Editing a nanobody against UPF0215 protein DRO01_01675

The surface this nanobody covers combines a helix face, loops and acidic side chains. It belongs to UPF0215 protein DRO01_01675, from a Thermoproteota archaeon.

Target sequence: MLRMGALKAGARALGVDDCPFVRGEDERTWLIGVLMRGGVVEKVLTTDVRVDGSDATQAVVSMHDEAGKEARVIFTHGTVVAGFNPLNLREIRERTGAPVVAVLERPPRWELVRRAMISHGLDENLRVLEENPPYAPVATPRGEIFCASVGLDRIELWEVVTRWQMESKIPEPLRLADLIGRSVVRLARRTL

Starting nanobody: QVQLQESGGGLVQAGGSLRLSCTTSGLTFGYVILSWFRQAPGEEREFVGAIERSNGNTDYADSVKGRFTISRDNAKNTFYLQMNSLKTEDTAVYYCAALEPGSRRPFTANDYWGQGTQVTVSS

Computed backbone of the complex, before any changes:
């Protein structure tokens, strides 16, 4: 069936990460999407989002559509992007049909984040963030990561993550989205 | 670029008092935890106390409660450690530190540290 062998040869993954930004100066930043088939980058997509806004979920759904709706898994770098702009993982799963895996390299500092969001008046964003599945450790041959996911059981999550671990413990579409995003910001900041 | 700079260290006799200052720049979040740590030669760095910048709530290590007080002046981007009833065992390099959520990666906190200032308590 589709679930057994869901990540067959030729399956595509979309990795989404934000670009660096300067809090207090930048009102918006970009999301970078990297669509990969195996080890091959097929597309690089961009869209913008509001720092500490509420448009990240829609942006990821739109990016999946722009990628031809071909991704069979969506990786995100955590459950927030662009500061405190939360992703609704369940909504992304429902609207795209693809499982979603939010990845962190270290255990989340939940109490610090919660208090910071409340002090910034971001209570509604915090509610969206807290409705996601909890992060859980995933032990891989390349090291431990922390994942919040929808649409995958524990075994499927491990298989999906490890299939795209190529240069680090971070899945390759995410690693490349981060790398590209850093370069985009560097280029935009011209010097003479 | 976040910078923290301590000042006010020096030599003081046991039973005396000293006030340390830490001036901060480049902190971008409203929610920041400002802390003092100390390290004596050959020992691990030890928590002394902390203050939340936004609300002034404080916390102290048991070894300094009742003797040390942390305060802040947000208008000057400065926080202080008032040390009273000093003992020879308070001799150490004192560091100020700031902890805030990462701007891009909020689940990964950023730690920022000053260069340290020497406090020597003589008997």
């Amino acid at each position: 069936m589709l679930r057994m062998g869901a990540l067959k040869a030729g399956a595509r993954a979309l990795g989404v990460d934000d670009c660096p930004f300067v809090r207090g100066e930048d009102e918006r930043t970009w999301l970078i999407g990297v669509l990969m088939r195996g080890g091959v980058v097929e597309k690089v997509l961009t869209t913008d989002v509001r720092v500490d806004g509420s448009d990240a979920t829609q942006a990821v759904v739109s990016m999946h559509d722009e990628a031809g709706k071909e991704a069979r898994v969506i990786f995100t770098h955590g459950t927030v992007v662009a500061g405190f702009n939360p992703l609704n993982l369940r909504e992304i799963r429902e609207r795209t049909g693809a499982p979603v895996v939010a990845v962190l390299e270290r255990p989340p500092r939940w109490e610090l984040v919660r208090r910071a969001m409340i002090s910034h008046g971001l209570d509604e964003n915090l509610r969206v963030l807290e409705e996601n599945p909890p992060y859980a450790p995933v032990a891989t041959p390349r090291g431990e990561i922390f994942c919040a996911s929808v649409g995958l059981d524990r075994i499927e999550l491990w298989e999906v993550v490890t299939r795209w671990q190529m240069e680090s413990k971070i899945p390759e579409p995410l690693r490349l989205a981060d790398l590209i995003g850093r370069s985009v910001v560097r280029l935009a900041r011209r010097t003479l | 670029q976040v910078q923290l700079q301590e000042s006010g260290g020096g030599l003081v006799q046991a039973g005396g008092s000293l006030r340390l200052s830490c001036t901060t720049s480049g902190l971008t979040f409203g929610y920041v935890i400002l802390s003092w740590f100390r390290q004596a030669p050959g020992e691990e760095r030890e928590f002394v106390g902390a203050i939340e910048r936004s609300n002034g709530n404080t916390d102290y290590a048991d070894s300094v409660k009742g003797r040390f007080t942390i305060s802040r002046d947000n208008a000057k981007n400065t926080f202080y450690l008032q040390m009273n009833s000093l003992k020879t065992e308070d001799t150490a390099v004192y560091y100020c530190a700031a902890l805030e959520p990462g701007s891009r990666r909020p689940f990964t906190a950023n730690d920022y540290w000053g260069q340290g200032t020497q406090v020597t308590v003589s008997s």

All structures and changes in binding are computed by a model, not measured. Each variant edits the baseline, the best nanobody so far, and is compared with it. Residues are numbered sequentially along each chain, not by an antibody scheme.

Q: What does A109G do in CDR3?

A: It ranks far lower. The binder's Ala109 only grazes target Arg109 and Leu112, yet with glycine the nanobody cannot be placed reliably. Such light contacts do not explain the drop, though glycine may loosen the loop.

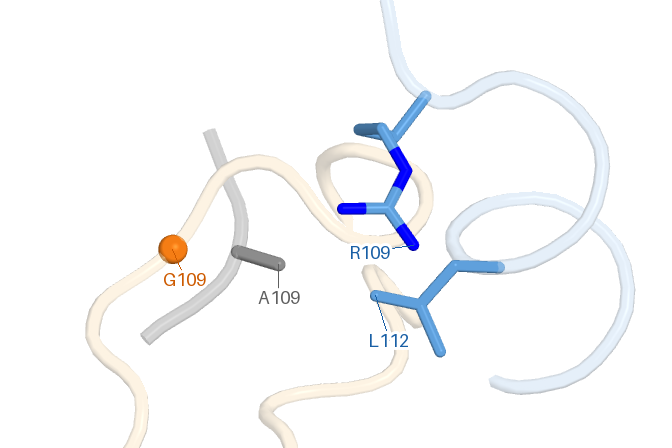
A109G on the earlier pose, with the old side chain gray, the new residue orange, and target Arg109 and Leu112 blue. Dashes in these pictures mark polar contacts in a single prediction; the text goes by what most predictions agree on, which may be fewer bonds.

Q: How does F29D+Y31L+R105H fare?

A: It is a poorer predicted binder, with an uncertain pose. In the baseline, CDR1's Phe29 rests against target Arg23, Phe84 and His120, and its Tyr31 lies along the target helix. CDR3's Arg105 forms salt bridges with target Asp17, Asp18 and Asp178 and hydrogen-bonds to His77. A shorter, mostly neutral histidine probably suits those acids less, but no edit is isolated.

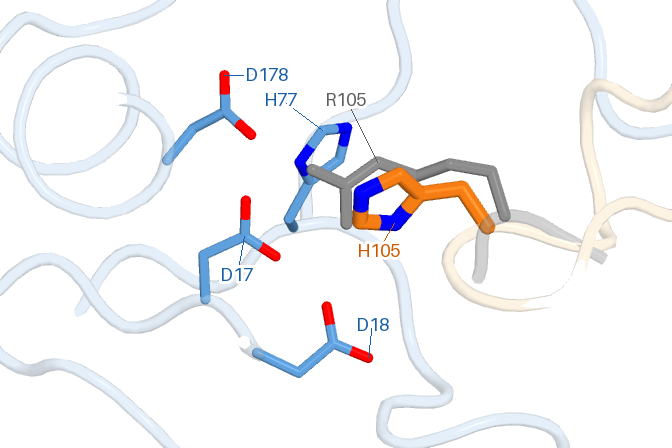
R105H with target Asp17, Asp18, His77 and Asp178.

Q: What about P106T in CDR3?

A: It is predicted to be very harmful. The binder's Pro106 sits on a nonpolar target patch of Val80, Gly83 and Phe84. Threonine adds a hydroxyl and frees the backbone, and no dependable pose emerges.

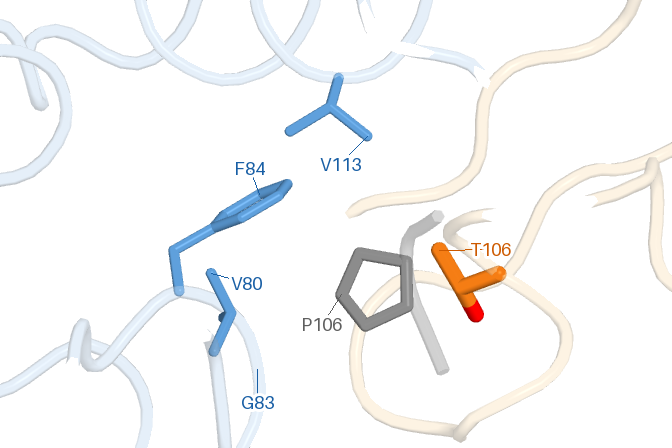
P106T with target Val80, Gly83, Phe84 and Val113.

Q: And P106I?

A: It ranks far lower, again without a clear pose. Isoleucine is nonpolar like the patch, so the binder probably depends on proline's compact shape or its restraint of the backbone.

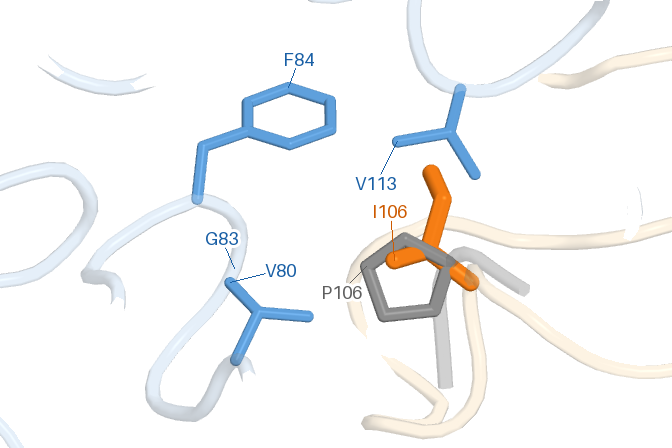
P106I with target Val80, Gly83, Phe84 and Val113.

Q: What follows from F107K in CDR3?

A: The variant is far inferior by the score. The binder's Phe107 fills a pocket of target Val80, Leu104, Pro108, Trp110, Val113, Leu129 and Tyr135, while its backbone hydrogen-bonds to that of target Arg109. The new contacts are uncertain, but burying lysine's charge here is likely costly.

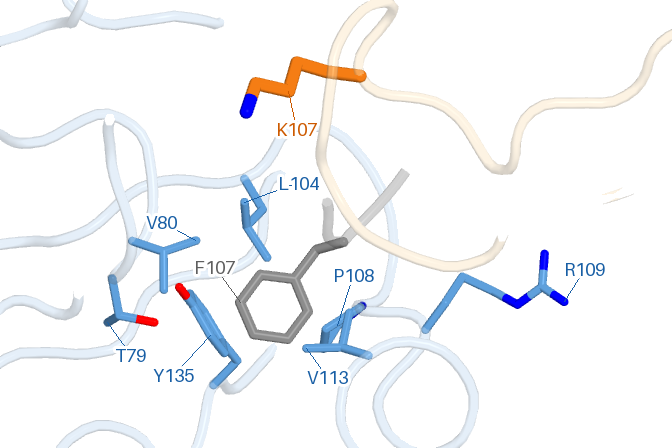
F107K on the earlier pose, with target residues including Val80, Leu104, Val113 and Tyr135.

Q: How does R104F+R105K+F107S compare?

A: It is a much poorer predicted binder, with no trustworthy placement. In the baseline, Arg104 joins Arg105 in pairing with the three target aspartates, and leans on target Pro20 and Phe21, though the target's like-charged Arg182 is near. The edits remove one charge, reshape another and take away the pocket's ring, and any of these may contribute.

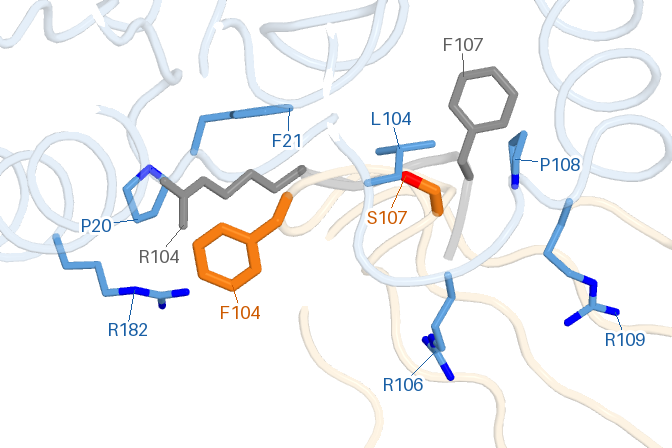
F107S and R104F with target residues including Pro20, Phe21, Leu104 and Pro108.

Q: What does Y31W do in CDR1?

A: It ranks lower. The binder's Tyr31 lies against Leu112, Arg115, Ala116 and Ser119 of the target helix. Tryptophan may be too bulky there, but no reliable pose is available to show this.

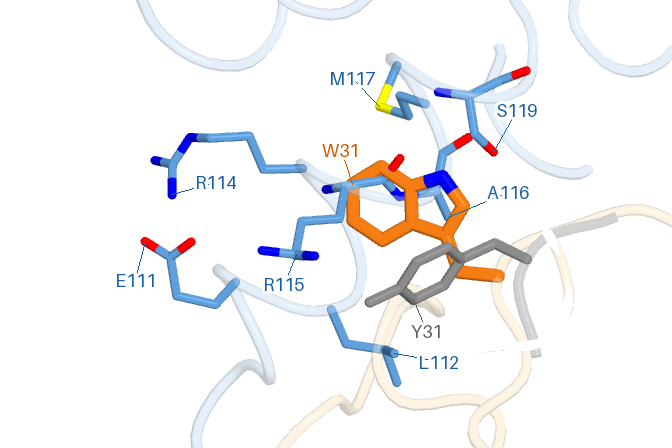
Y31W on the earlier pose, with target residues including Leu112, Arg115, Ala116 and Ser119.

Q: What about L99I in CDR3?

A: It is a better predicted binder and becomes the baseline. Both side chains only brush target Arg109 and Leu112. Elsewhere, binder Ile33 now meets target Leu112, and binder Ala109 settles against target Arg109. The benefit may be indirect, with isoleucine's branching adjusting the surrounding loops.

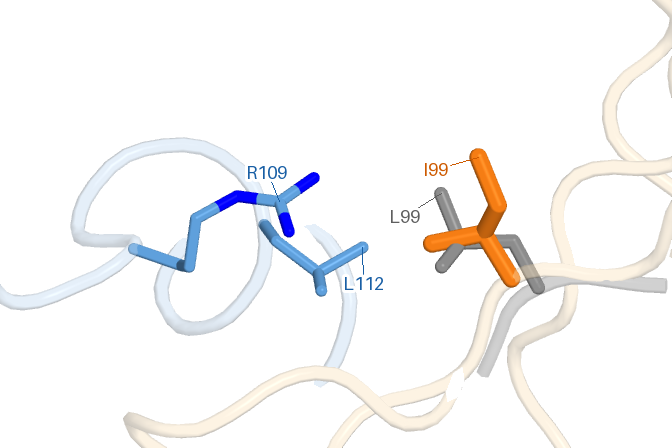
L99I with target Arg109 and Leu112.

Q: How does Y31L fare alone?

A: It is predicted to be harmful. In this baseline, Tyr31 both covers the helix and hydrogen-bonds to target Arg115. With leucine the pose shifts, and the side chain meets target Arg23, Phe84 and His120 instead. Taken with Y31W, this suggests that tyrosine's size and hydroxyl suit the helix.

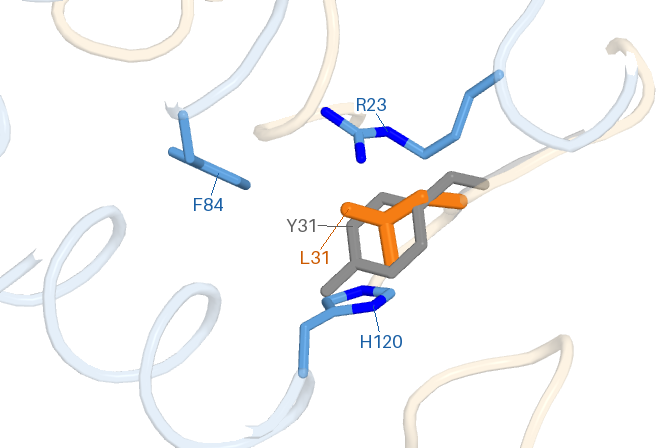
Y31L in the new pose, with target Arg23, Phe84 and His120.

Q: What comes of F29P+Y31V+S103P?

A: It ranks far lower. In CDR1, Pro29 keeps none of phenylalanine's steady contacts, and Val31 moves to target Arg23 and His120. In CDR3, where Ser103 made only glancing contact, Pro103 gains packing against target Phe21 and a backbone hydrogen bond with target Gly83. The losses seem to outweigh these gains, though the edits cannot be separated.

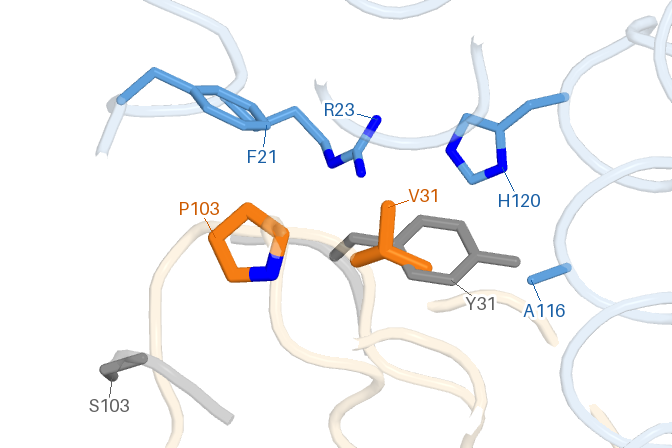
Y31V and S103P in the new pose, with target Phe21, Arg23, Ala116 and His120.

Q: What does E52S do in CDR2?

A: The variant is inferior by the score. The binder's Glu52 forms a salt bridge with target Arg115, whereas serine hydrogen-bonds to target His120. Binder Tyr31 also loses target Leu112 and Arg115, so the charge pair may help align the nanobody on the helix.

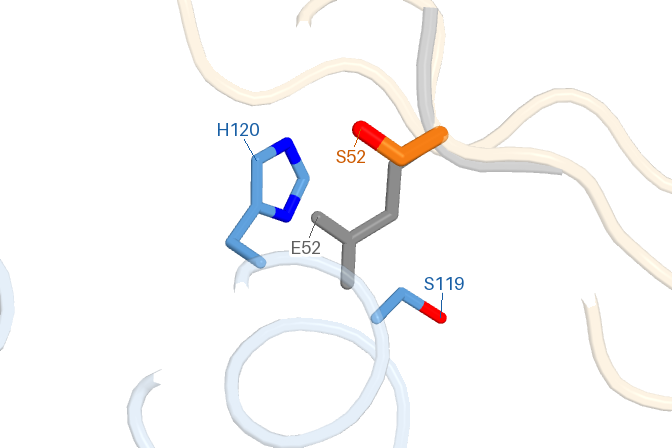
E52S in the new pose, with target Ser119 and His120.

Q: And D111G in CDR3?

A: It is predicted to be very harmful. Aspartate and glycine alike hardly reach target Arg109, so direct contact does not explain this. The pose shifts and binder Tyr31 leaves target Leu112 and Arg115, suggesting that an acidic side chain here supports the loop's arrangement.

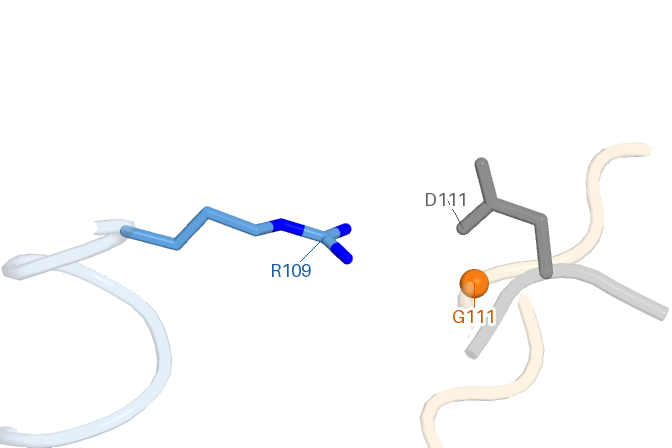
D111G with target Arg109.

Q: How does F29S+S54R+D111E compare?

A: It ranks higher, and all three edits join L99I in the baseline. The binder's Glu111, longer than aspartate, makes a salt bridge with target Arg109. In CDR2, Arg54 hydrogen-bonds to the backbone of target Ser119, which serine only skimmed. Binder Ser29 gives up phenylalanine's packing, and Tyr31 loses its hydrogen bond to target Arg115. The new polar links may compensate, but no single edit can be credited.

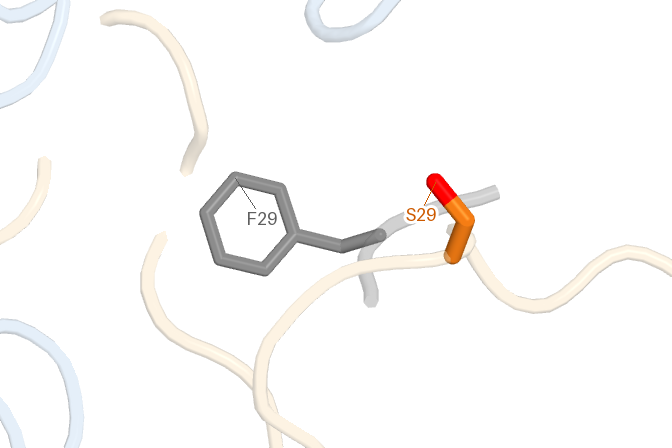
F29S in the new pose, with no target residue near enough to draw.

Q: What follows from Y31H+P101V+F107L?

A: It is a much poorer predicted binder. The binder's Leu107 stays in the pocket and keeps the backbone hydrogen bond, but misses target Pro108 and Leu129. Binder His31 and Val101 both touch target Ala116 and both lose target Leu112. An underfilled pocket and altered helix packing are each plausible causes.

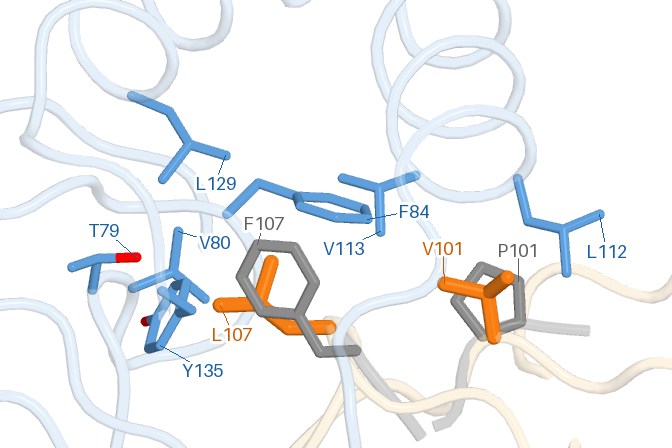
F107L and P101V with target residues including Val80, Phe84, Leu112 and Leu129.

Q: What does P101M do in CDR3?

A: It ranks lower. The binder's Pro101 spans target Phe84 and Leu112. Methionine keeps Leu112 and trades Phe84 for target Val113 and Ala116, while binder Tyr31 loses target Leu112. The longer, flexible side chain may disturb the neighboring fit.

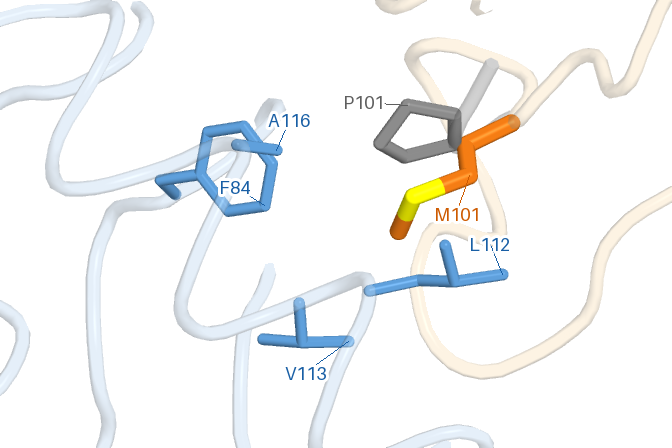
P101M with target Phe84, Leu112, Val113 and Ala116.

Q: How does P106F fare?

A: It is far inferior by the score. The binder's Pro106 rests on target Val80 and Phe84, and phenylalanine yields no convincing pose. As with threonine and isoleucine, losing proline's geometry is the likely cause.

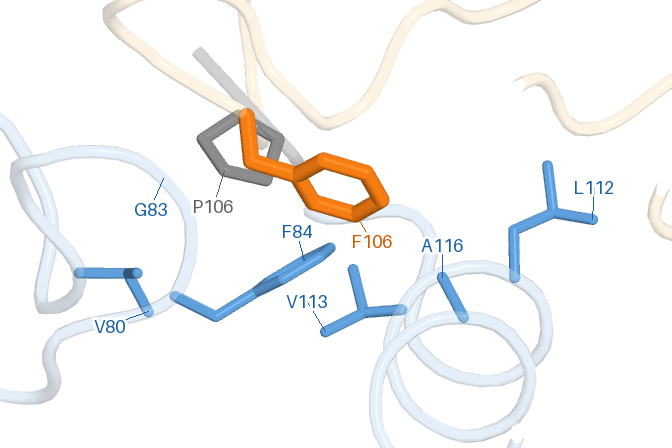
P106F with target residues including Val80, Gly83 and Phe84.

The best design overall is F29S+S54R+L99I+D111E. It ranks far higher than the start, and its interface is predicted with moderate confidence.

Final nanobody: QVQLQESGGGLVQAGGSLRLSCTTSGLTSGYVILSWFRQAPGEEREFVGAIERRNGNTDYADSVKGRFTISRDNAKNTFYLQMNSLKTEDTAVYYCAAIEPGSRRPFTANEYWGQGTQVTVSS

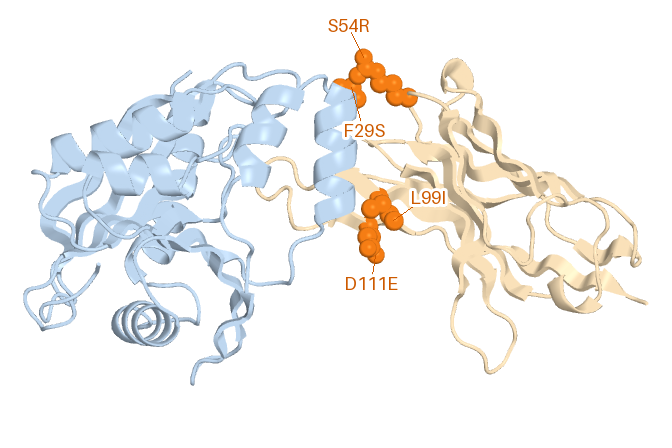
The final complex, with the target pale blue, the binder pale orange and the edited side chains as orange spheres.

The predictions favor a binder anchored by CDR3: Arg104 and Arg105 facing the target's aspartate cluster, Pro106 on the nonpolar patch, and Phe107 filling the hydrophobic pocket. Against the target helix they favor the binder's Tyr31, Ile99 and Pro101, with Glu52 retained. Binder Arg54 and Glu111 add polar links to target Ser119 and Arg109, though they are favored only as a set with Ser29.

They disfavor glycine at binder positions 109 and 111, lysine in the pocket, and the replacements tried for Tyr31 and both prolines. New contacts often fail to make up for a disturbed fit, and even lightly touching residues can matter to predicted binding.